The target was UPF0342 protein YheA.

Target sequence: MAVNFYDVAYDLENALRGSEEFTRLKNLYDEVNADESAKRMFENFRDVQLRLQQKQMAGEEITQEEVTQAQKTVALVQQHEKISQLMEAEQRMSMLIGELNKIIMKPLEELYGSVEG

Starting nanobody, numbered sequentially along the chain: QVQLVESGGGLVQPGRSLRLSCAASGYTIIYSNLAWYRQAPGKQRELVASINPLGRTNYADSVKGRFTISRDNGKNTVYLQMNSLKPEDTAVYYCNVDFYAYWGQGTQVTVSS

In silico complex, binder last:
């Protein structure tokens, strides 16, 4: 009998929900969003990030003024401990997801050779 | 078009140092999570060091205290300073931007007597 991949995928989802990585991320996310000042600061940081990302995906040049603005948003949020901790937790979660994706992709990598990603 | 160009690899004796550089073009790294990974023959690719957009760093236990990741957003470049190199550090080192989104072609580091 073949394995039901969706049952296994849901088991993985449950493991992620119970993980230390997700628990820390959720707690920090809730803390930042409960503080109106922190929430607005982080939202502004993400808004500028998204705007630049959209320009880059569209093939548009990033101006020096945009680079300077982006650097200012980084400097501002660097001073905020909870936002910094949230971003560290986001980074750890993203790395975990990347590692899981690498495991899932291994059969295809073995078939087609080394594929980045 | 996004390009990541790694440099600084080579053959060195144990105990020596190397500095790897990865220059990005067509893409600003200001908001990026940056990392160096390595892969030795017959082994899985493993995280060596990471640095987030705010400058917070993490290191694999095997390199902690010996390697330093840094970023220069003005030069759009990420670095890996590798001190006190050991034969077990021999691997292809890959520059990585935003987790699994962009990868460099890799640079060989060989630590051998």

All structures and binding effects described here came from computer prediction, not from laboratory tests.

For p.Asn33Lys with p.Ser50Gly, predicted binding was far lower than for the starting nanobody, which remained the baseline. The binder's Asn33 in CDR1 had packed against target Gln91, and its Ser50 in CDR2 had hydrogen-bonded to the same residue. The mutant could not be placed reliably on the target. Glycine has no hydroxyl and lysine adds length and charge, but their effects could not be separated.

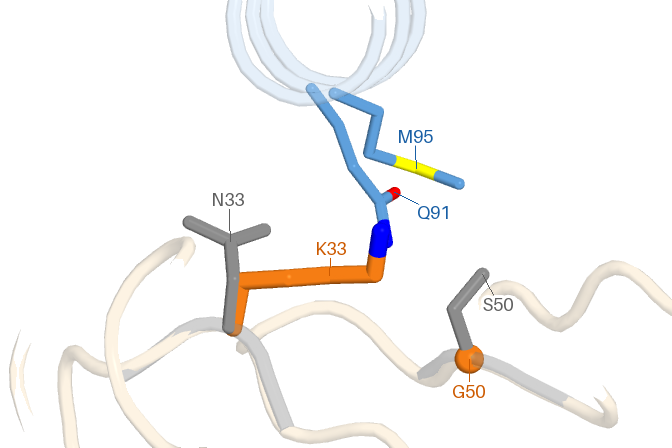
Close-up of p.Asn33Lys and p.Ser50Gly, overlaid on the earlier pose near target Gln91 and Met95, with old side chains gray, new ones orange and target residues blue. Only one of the repeated predictions is pictured each time, with dashes for its possible hydrogen bonds; the discussion ignores those that don't recur across predictions.

Following p.Leu54Phe, the nanobody was predicted to bind less tightly, so the baseline stood. This CDR2 leucine had nestled among target Phe45, Val77, Gln78, Ser84 and Met87, with a backbone hydrogen bond to Gln78. Phenylalanine reached Val74 and Glu88 but gave up Phe45, Val77 and that bond. The pose shifted and binder Ser50 lost its hydrogen bond to Gln91, suggesting that the ring fitted poorly.

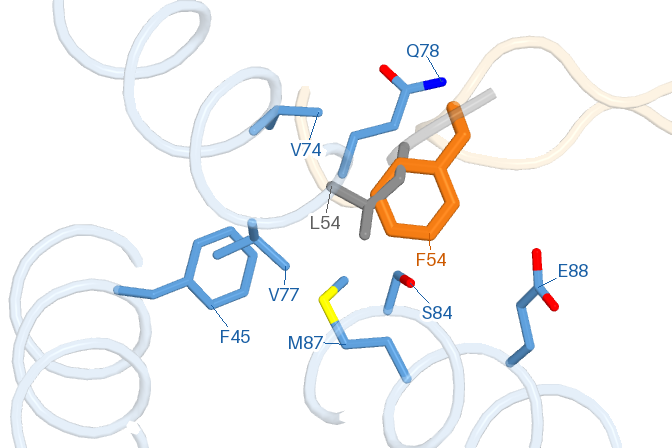
Close-up of p.Leu54Phe with target Phe45, Val74, Val77, Gln78, Ser84, Met87 and Glu88.

In silico, the p.Asn58Ile mutant's affinity improved, and it became the baseline. Asparagine at this CDR2 position had only grazed target Gln91, whereas isoleucine packed against Gln91 and Arg92. Those polar residues have hydrocarbon stems, which probably suited a nonpolar partner. Elsewhere, binder Thr28 and Tyr31 gained backbone hydrogen bonds to target Gln56 and Gln49, respectively.

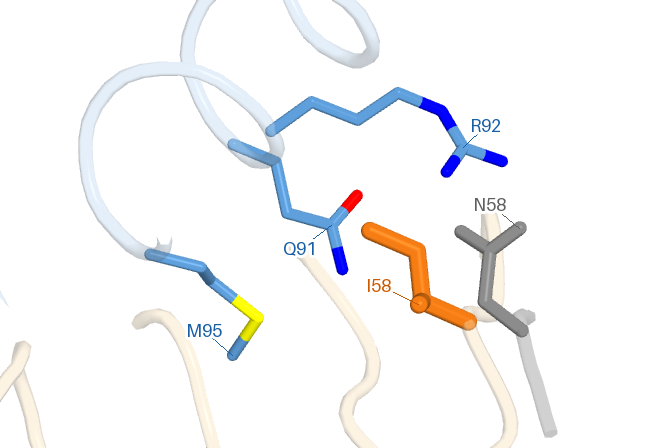
Close-up of p.Asn58Ile with target Gln91, Arg92 and Met95.

Introduced into that baseline, p.Tyr31Leu was a predicted improvement and was carried forward. The CDR1 tyrosine had packed against target Phe45, Val48, Gln49, Leu52, Ala70 and Val74 and hydrogen-bonded to Thr73. Leucine gave up Val74 and Thr73 but kept the rest, including the backbone bond to Gln49, while binder Pro53 gained contact with Phe45. A smaller aliphatic side chain may have settled more easily into this largely hydrophobic patch.

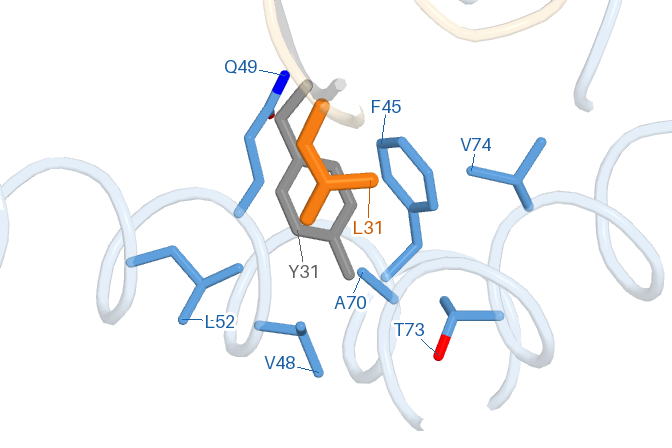
Close-up of p.Tyr31Leu with target Phe45, Val48, Gln49, Leu52, Ala70, Thr73 and Val74.

For p.Ile58Glu, computed binding was lower, and isoleucine stayed. Glutamate retained the packing that isoleucine by then made with target Gln91, Arg92 and Met95, and added a salt bridge to Arg92. However, it also sat near the like-charged target Glu88, and binder Arg56 stopped packing against Ser84 and Glu88. Repulsion plausibly outweighed the new ion pair.

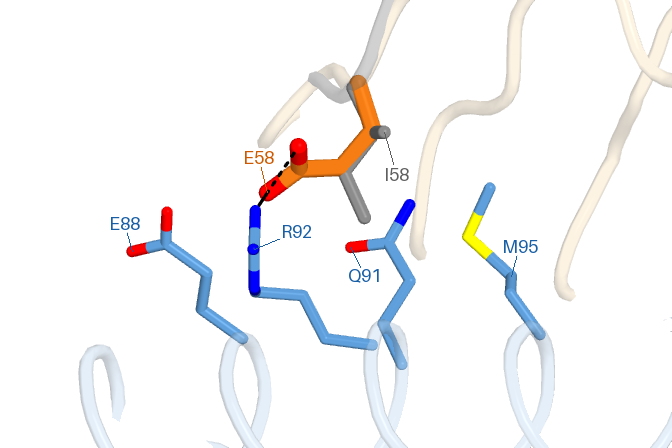
Close-up of p.Ile58Glu with target Glu88, Gln91, Arg92 and Met95.

Following p.Asn33Ser and p.Ile51Pro together, modelled binding was far weaker, and neither was kept. Binder Asn33 had only brushed target Gln49 in this baseline, and serine found no stable partner. Position 51 in CDR2 skimmed target Gln91 as either residue. Such marginal contacts did not explain the drop. Proline removes a backbone NH and could have distorted the strand entering the loop, but its effect was not isolated.

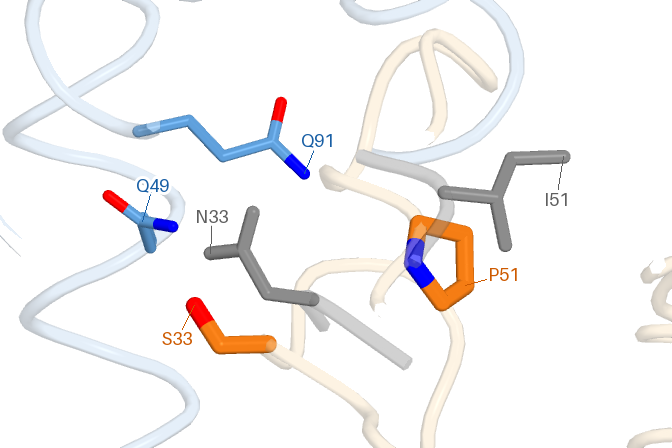
Close-up of p.Asn33Ser and p.Ile51Pro with target Gln49 and Gln91.

In silico, the p.Ile58Val mutant's affinity was on par with the baseline, which was retained. Valine packed against target Gln91, Arg92 and Met95 just as isoleucine had. A branched, nonpolar side chain seemed to be enough here, with or without the extra carbon.

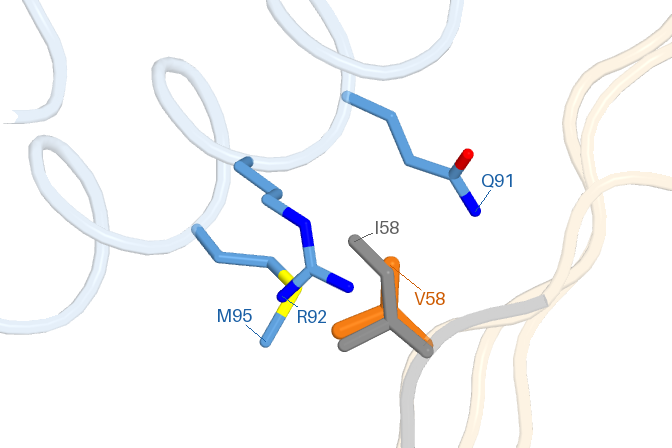
Close-up of p.Ile58Val with target Gln91, Arg92 and Met95.

Introduced into CDR2, p.Arg56Asn was neutral for predicted binding and was not adopted. Arginine had formed salt bridges with target Glu81 and Glu88 and packed against Ser84 and Glu88. Asparagine lost the salt bridges but still touched Glu88, kept the backbone hydrogen bond to Gln91 and bonded to the backbone of Ser84. The ion pairs apparently added little, as often happens where water competes for them.

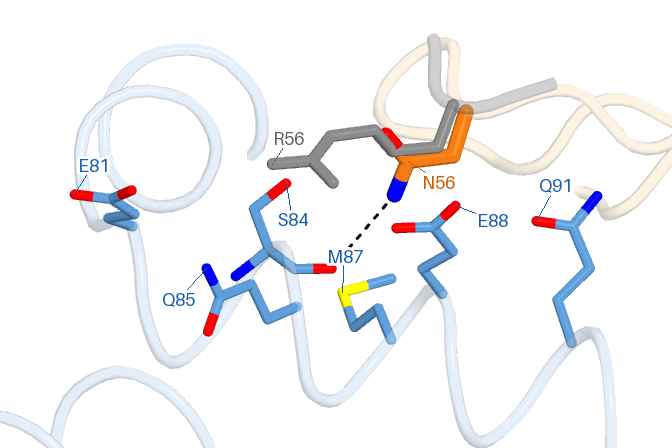
Close-up of p.Arg56Asn with target Glu81, Ser84, Gln85, Met87, Glu88 and Gln91.

For p.Asn33His with p.Ser50Thr, predicted binding was steady, leaving the baseline unchanged. Histidine, like asparagine, hardly reached target Gln49. Threonine lacked serine's hydrogen bond to target Gln91 and only skimmed Gln91 and Met95, while binder Arg56 lost its packing on Ser84 and Glu88. The serine's bond therefore looked dispensable, at least in this pairing.

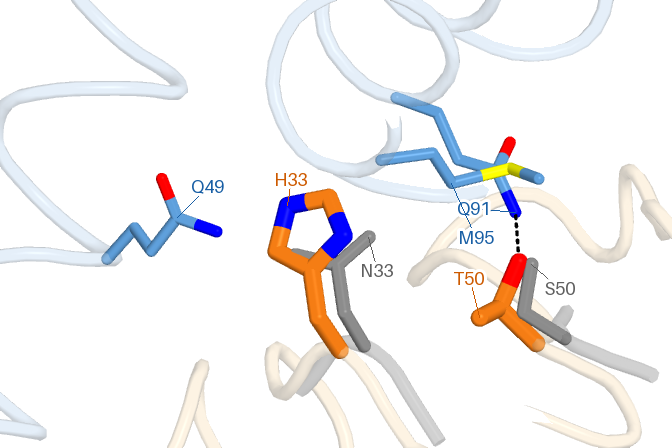
Close-up of p.Asn33His and p.Ser50Thr with target Gln49, Gln91 and Met95.

Following p.Leu31Val, the nanobody was expected to bind about as tightly as the baseline, so leucine stayed. Valine no longer reached target Phe45, Val48 or Ala70, but it kept the packing on Gln49 and Leu52 and the backbone bond to Gln49. Together with the tyrosine result, this suggested that a modest aliphatic side chain mattered more than filling the whole patch.

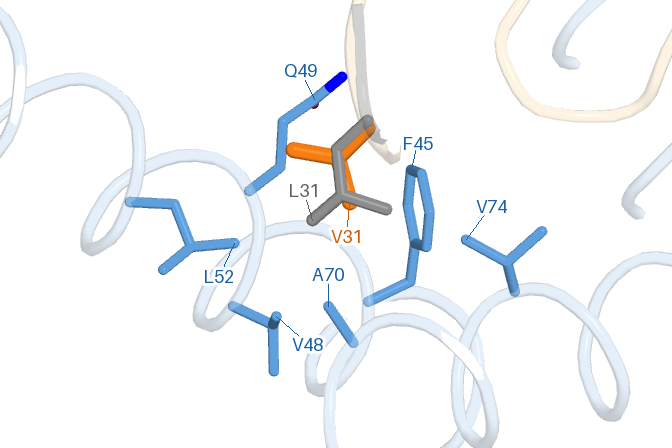
Close-up of p.Leu31Val with target Phe45, Val48, Gln49, Leu52, Ala70 and Val74.

In silico, the affinity of the mutant combining p.Ile51Pro and p.Leu54Phe fell far below the baseline, and both mutations were dropped. Position 51 again made only glancing contact with target Gln91. Phenylalanine gained target Phe45 and lost Ser84, while binder Pro53 lost Phe45 and Met87, and binder Arg56 lost its backbone bond to Gln91. Either a crowding ring or a constrained backbone could have disturbed CDR2.

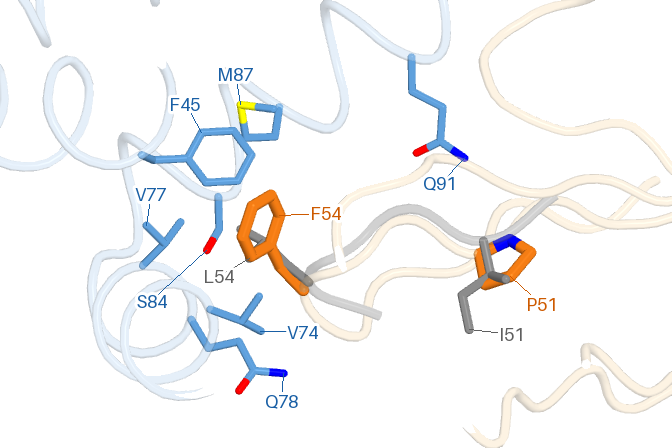
Close-up of p.Ile51Pro and p.Leu54Phe with target Phe45, Val74, Val77, Gln78, Ser84, Met87 and Gln91.

Introduced into the baseline, p.Arg56His made no real difference to computed binding, and arginine stayed. Histidine gave up the salt bridges to target Glu81 and Glu88, but kept the packing on Ser84 and Glu88 and the backbone bond to Gln91. It also hydrogen-bonded to Ser84. As with asparagine, a polar contact seemed able to stand in for the charge.

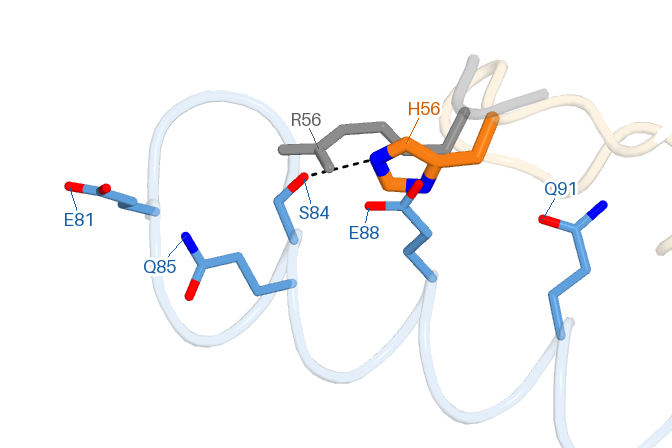
Close-up of p.Arg56His with target Glu81, Ser84, Gln85, Glu88 and Gln91.

For p.Leu54Val, modelled binding held level, and the baseline was kept. Valine lost leucine's contact with target Val74 but preserved those with Val77, Gln78, Ser84 and Met87, along with the backbone bond to Gln78. This site appeared to accept a smaller side chain more readily than a larger one.

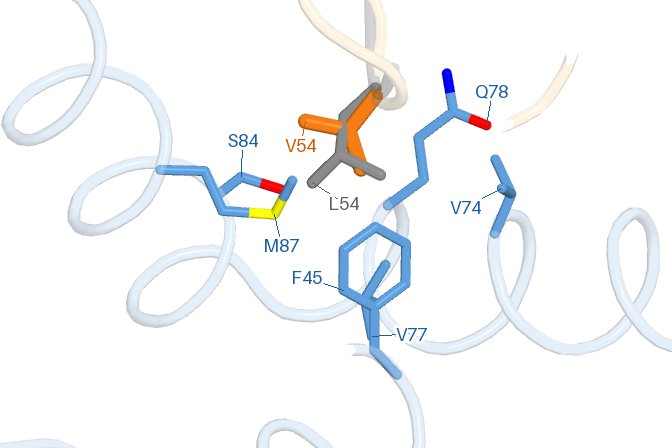
Close-up of p.Leu54Val with target Phe45, Val74, Val77, Gln78, Ser84 and Met87.

Following p.Ile30Val, predicted binding was about as tight as before, so the baseline did not change. Both residues at this CDR1 position rested against target Ala70 and Gln71, which suggested that isoleucine's extra carbon contributed little.

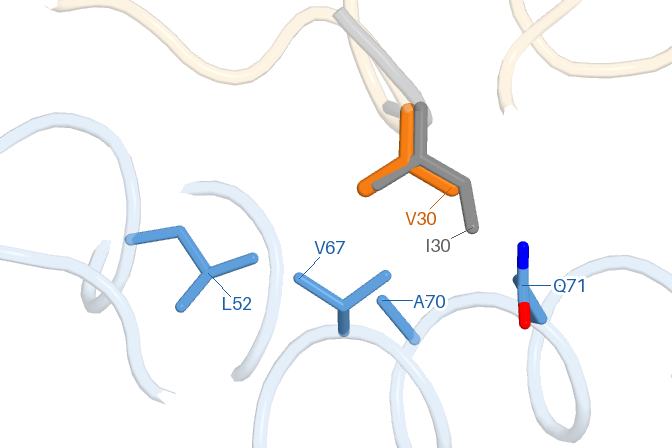
Close-up of p.Ile30Val with target Leu52, Val67, Ala70 and Gln71.

In silico, p.Leu54Phe alone, now on the baseline carrying Leu31 and Ile58, caused a large decline in affinity and was discarded. The ring again gained target Phe45 and lost Ser84, while neighbouring binder Pro53 lost Phe45 and Met87. New contacts from binder Ser50 to Met95 and binder Phe99 to Gln91 did not compensate. The ring probably displaced its neighbour, and it needed no accompanying p.Ile51Pro to produce a large predicted loss.

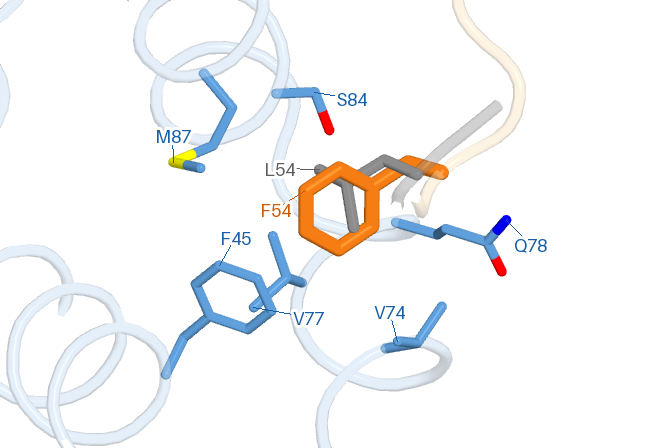
Close-up of p.Leu54Phe with target Phe45, Val74, Val77, Gln78, Ser84 and Met87.

Introduced together into CDR3, p.Phe99Asp and p.Tyr100Asn improved predicted binding and became the baseline. Phenylalanine had packed against target Ser94, which aspartate only grazed. Tyrosine had brushed target Gly98, and asparagine had no lasting contact. These thinner contacts did not explain the gain, and neither mutation could be credited alone. Replacing poorly buried aromatics with small polar residues may have let the rest of the binder settle better.

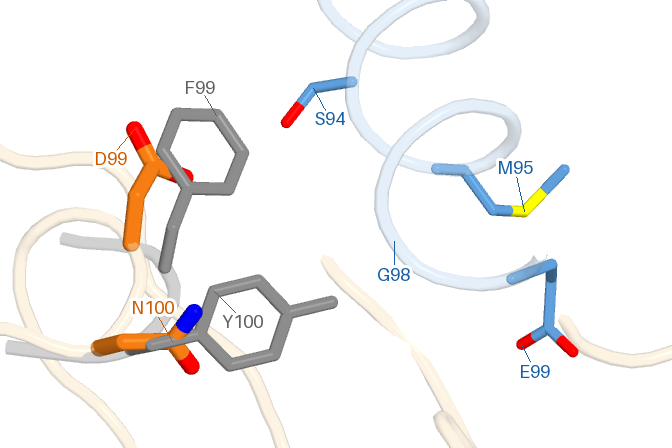
Close-up of p.Phe99Asp and p.Tyr100Asn with target Ser94, Met95, Gly98 and Glu99.

That mutant was the best design overall, carrying p.Tyr31Leu, p.Asn58Ile, p.Phe99Asp and p.Tyr100Asn. It was predicted to bind far better than the starting nanobody, with a confidently modelled interface.

Final sequence: QVQLVESGGGLVQPGRSLRLSCAASGYTIILSNLAWYRQAPGKQRELVASINPLGRTIYADSVKGRFTISRDNGKNTVYLQMNSLKPEDTAVYYCNVDDNAYWGQGTQVTVSS

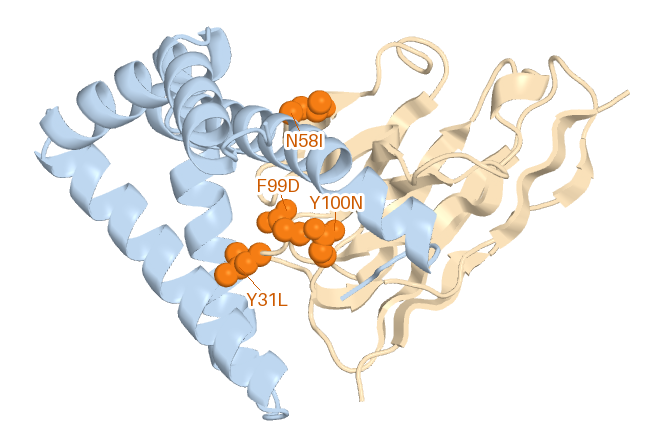
The whole final complex, with the target pale blue, the binder pale orange and side chains that differ from the start as orange spheres.

Overall, the predictions favored compact aliphatic side chains from CDR1 and CDR2 against the target's helices. Leucine or valine suited binder position 31, beside target Gln49 and Leu52, and position 54, against Val77, Gln78 and Met87. Isoleucine or valine suited position 58, over target Gln91, Arg92 and Met95, and position 30, against Ala70 and Gln71. Position 56 accepted arginine, asparagine or histidine, each keeping a backbone bond to target Gln91, and a small polar pair was preferred to the aromatics at 99 and 100.

In the final model, binder Pro53 also packed on target Phe45 and Met87, binder Asn52 bonded to Gln91, and framework Gln44 reached target Lys102, Lys106 and Glu109, though none of these binder residues was varied. The predictions disfavored aromatic bulk at 31 and especially 54, and a negative charge at 58 near target Glu88. Proline at 51 and the pairing of Lys33 with Gly50 also looked risky, although those mutations were only ever tested in combination.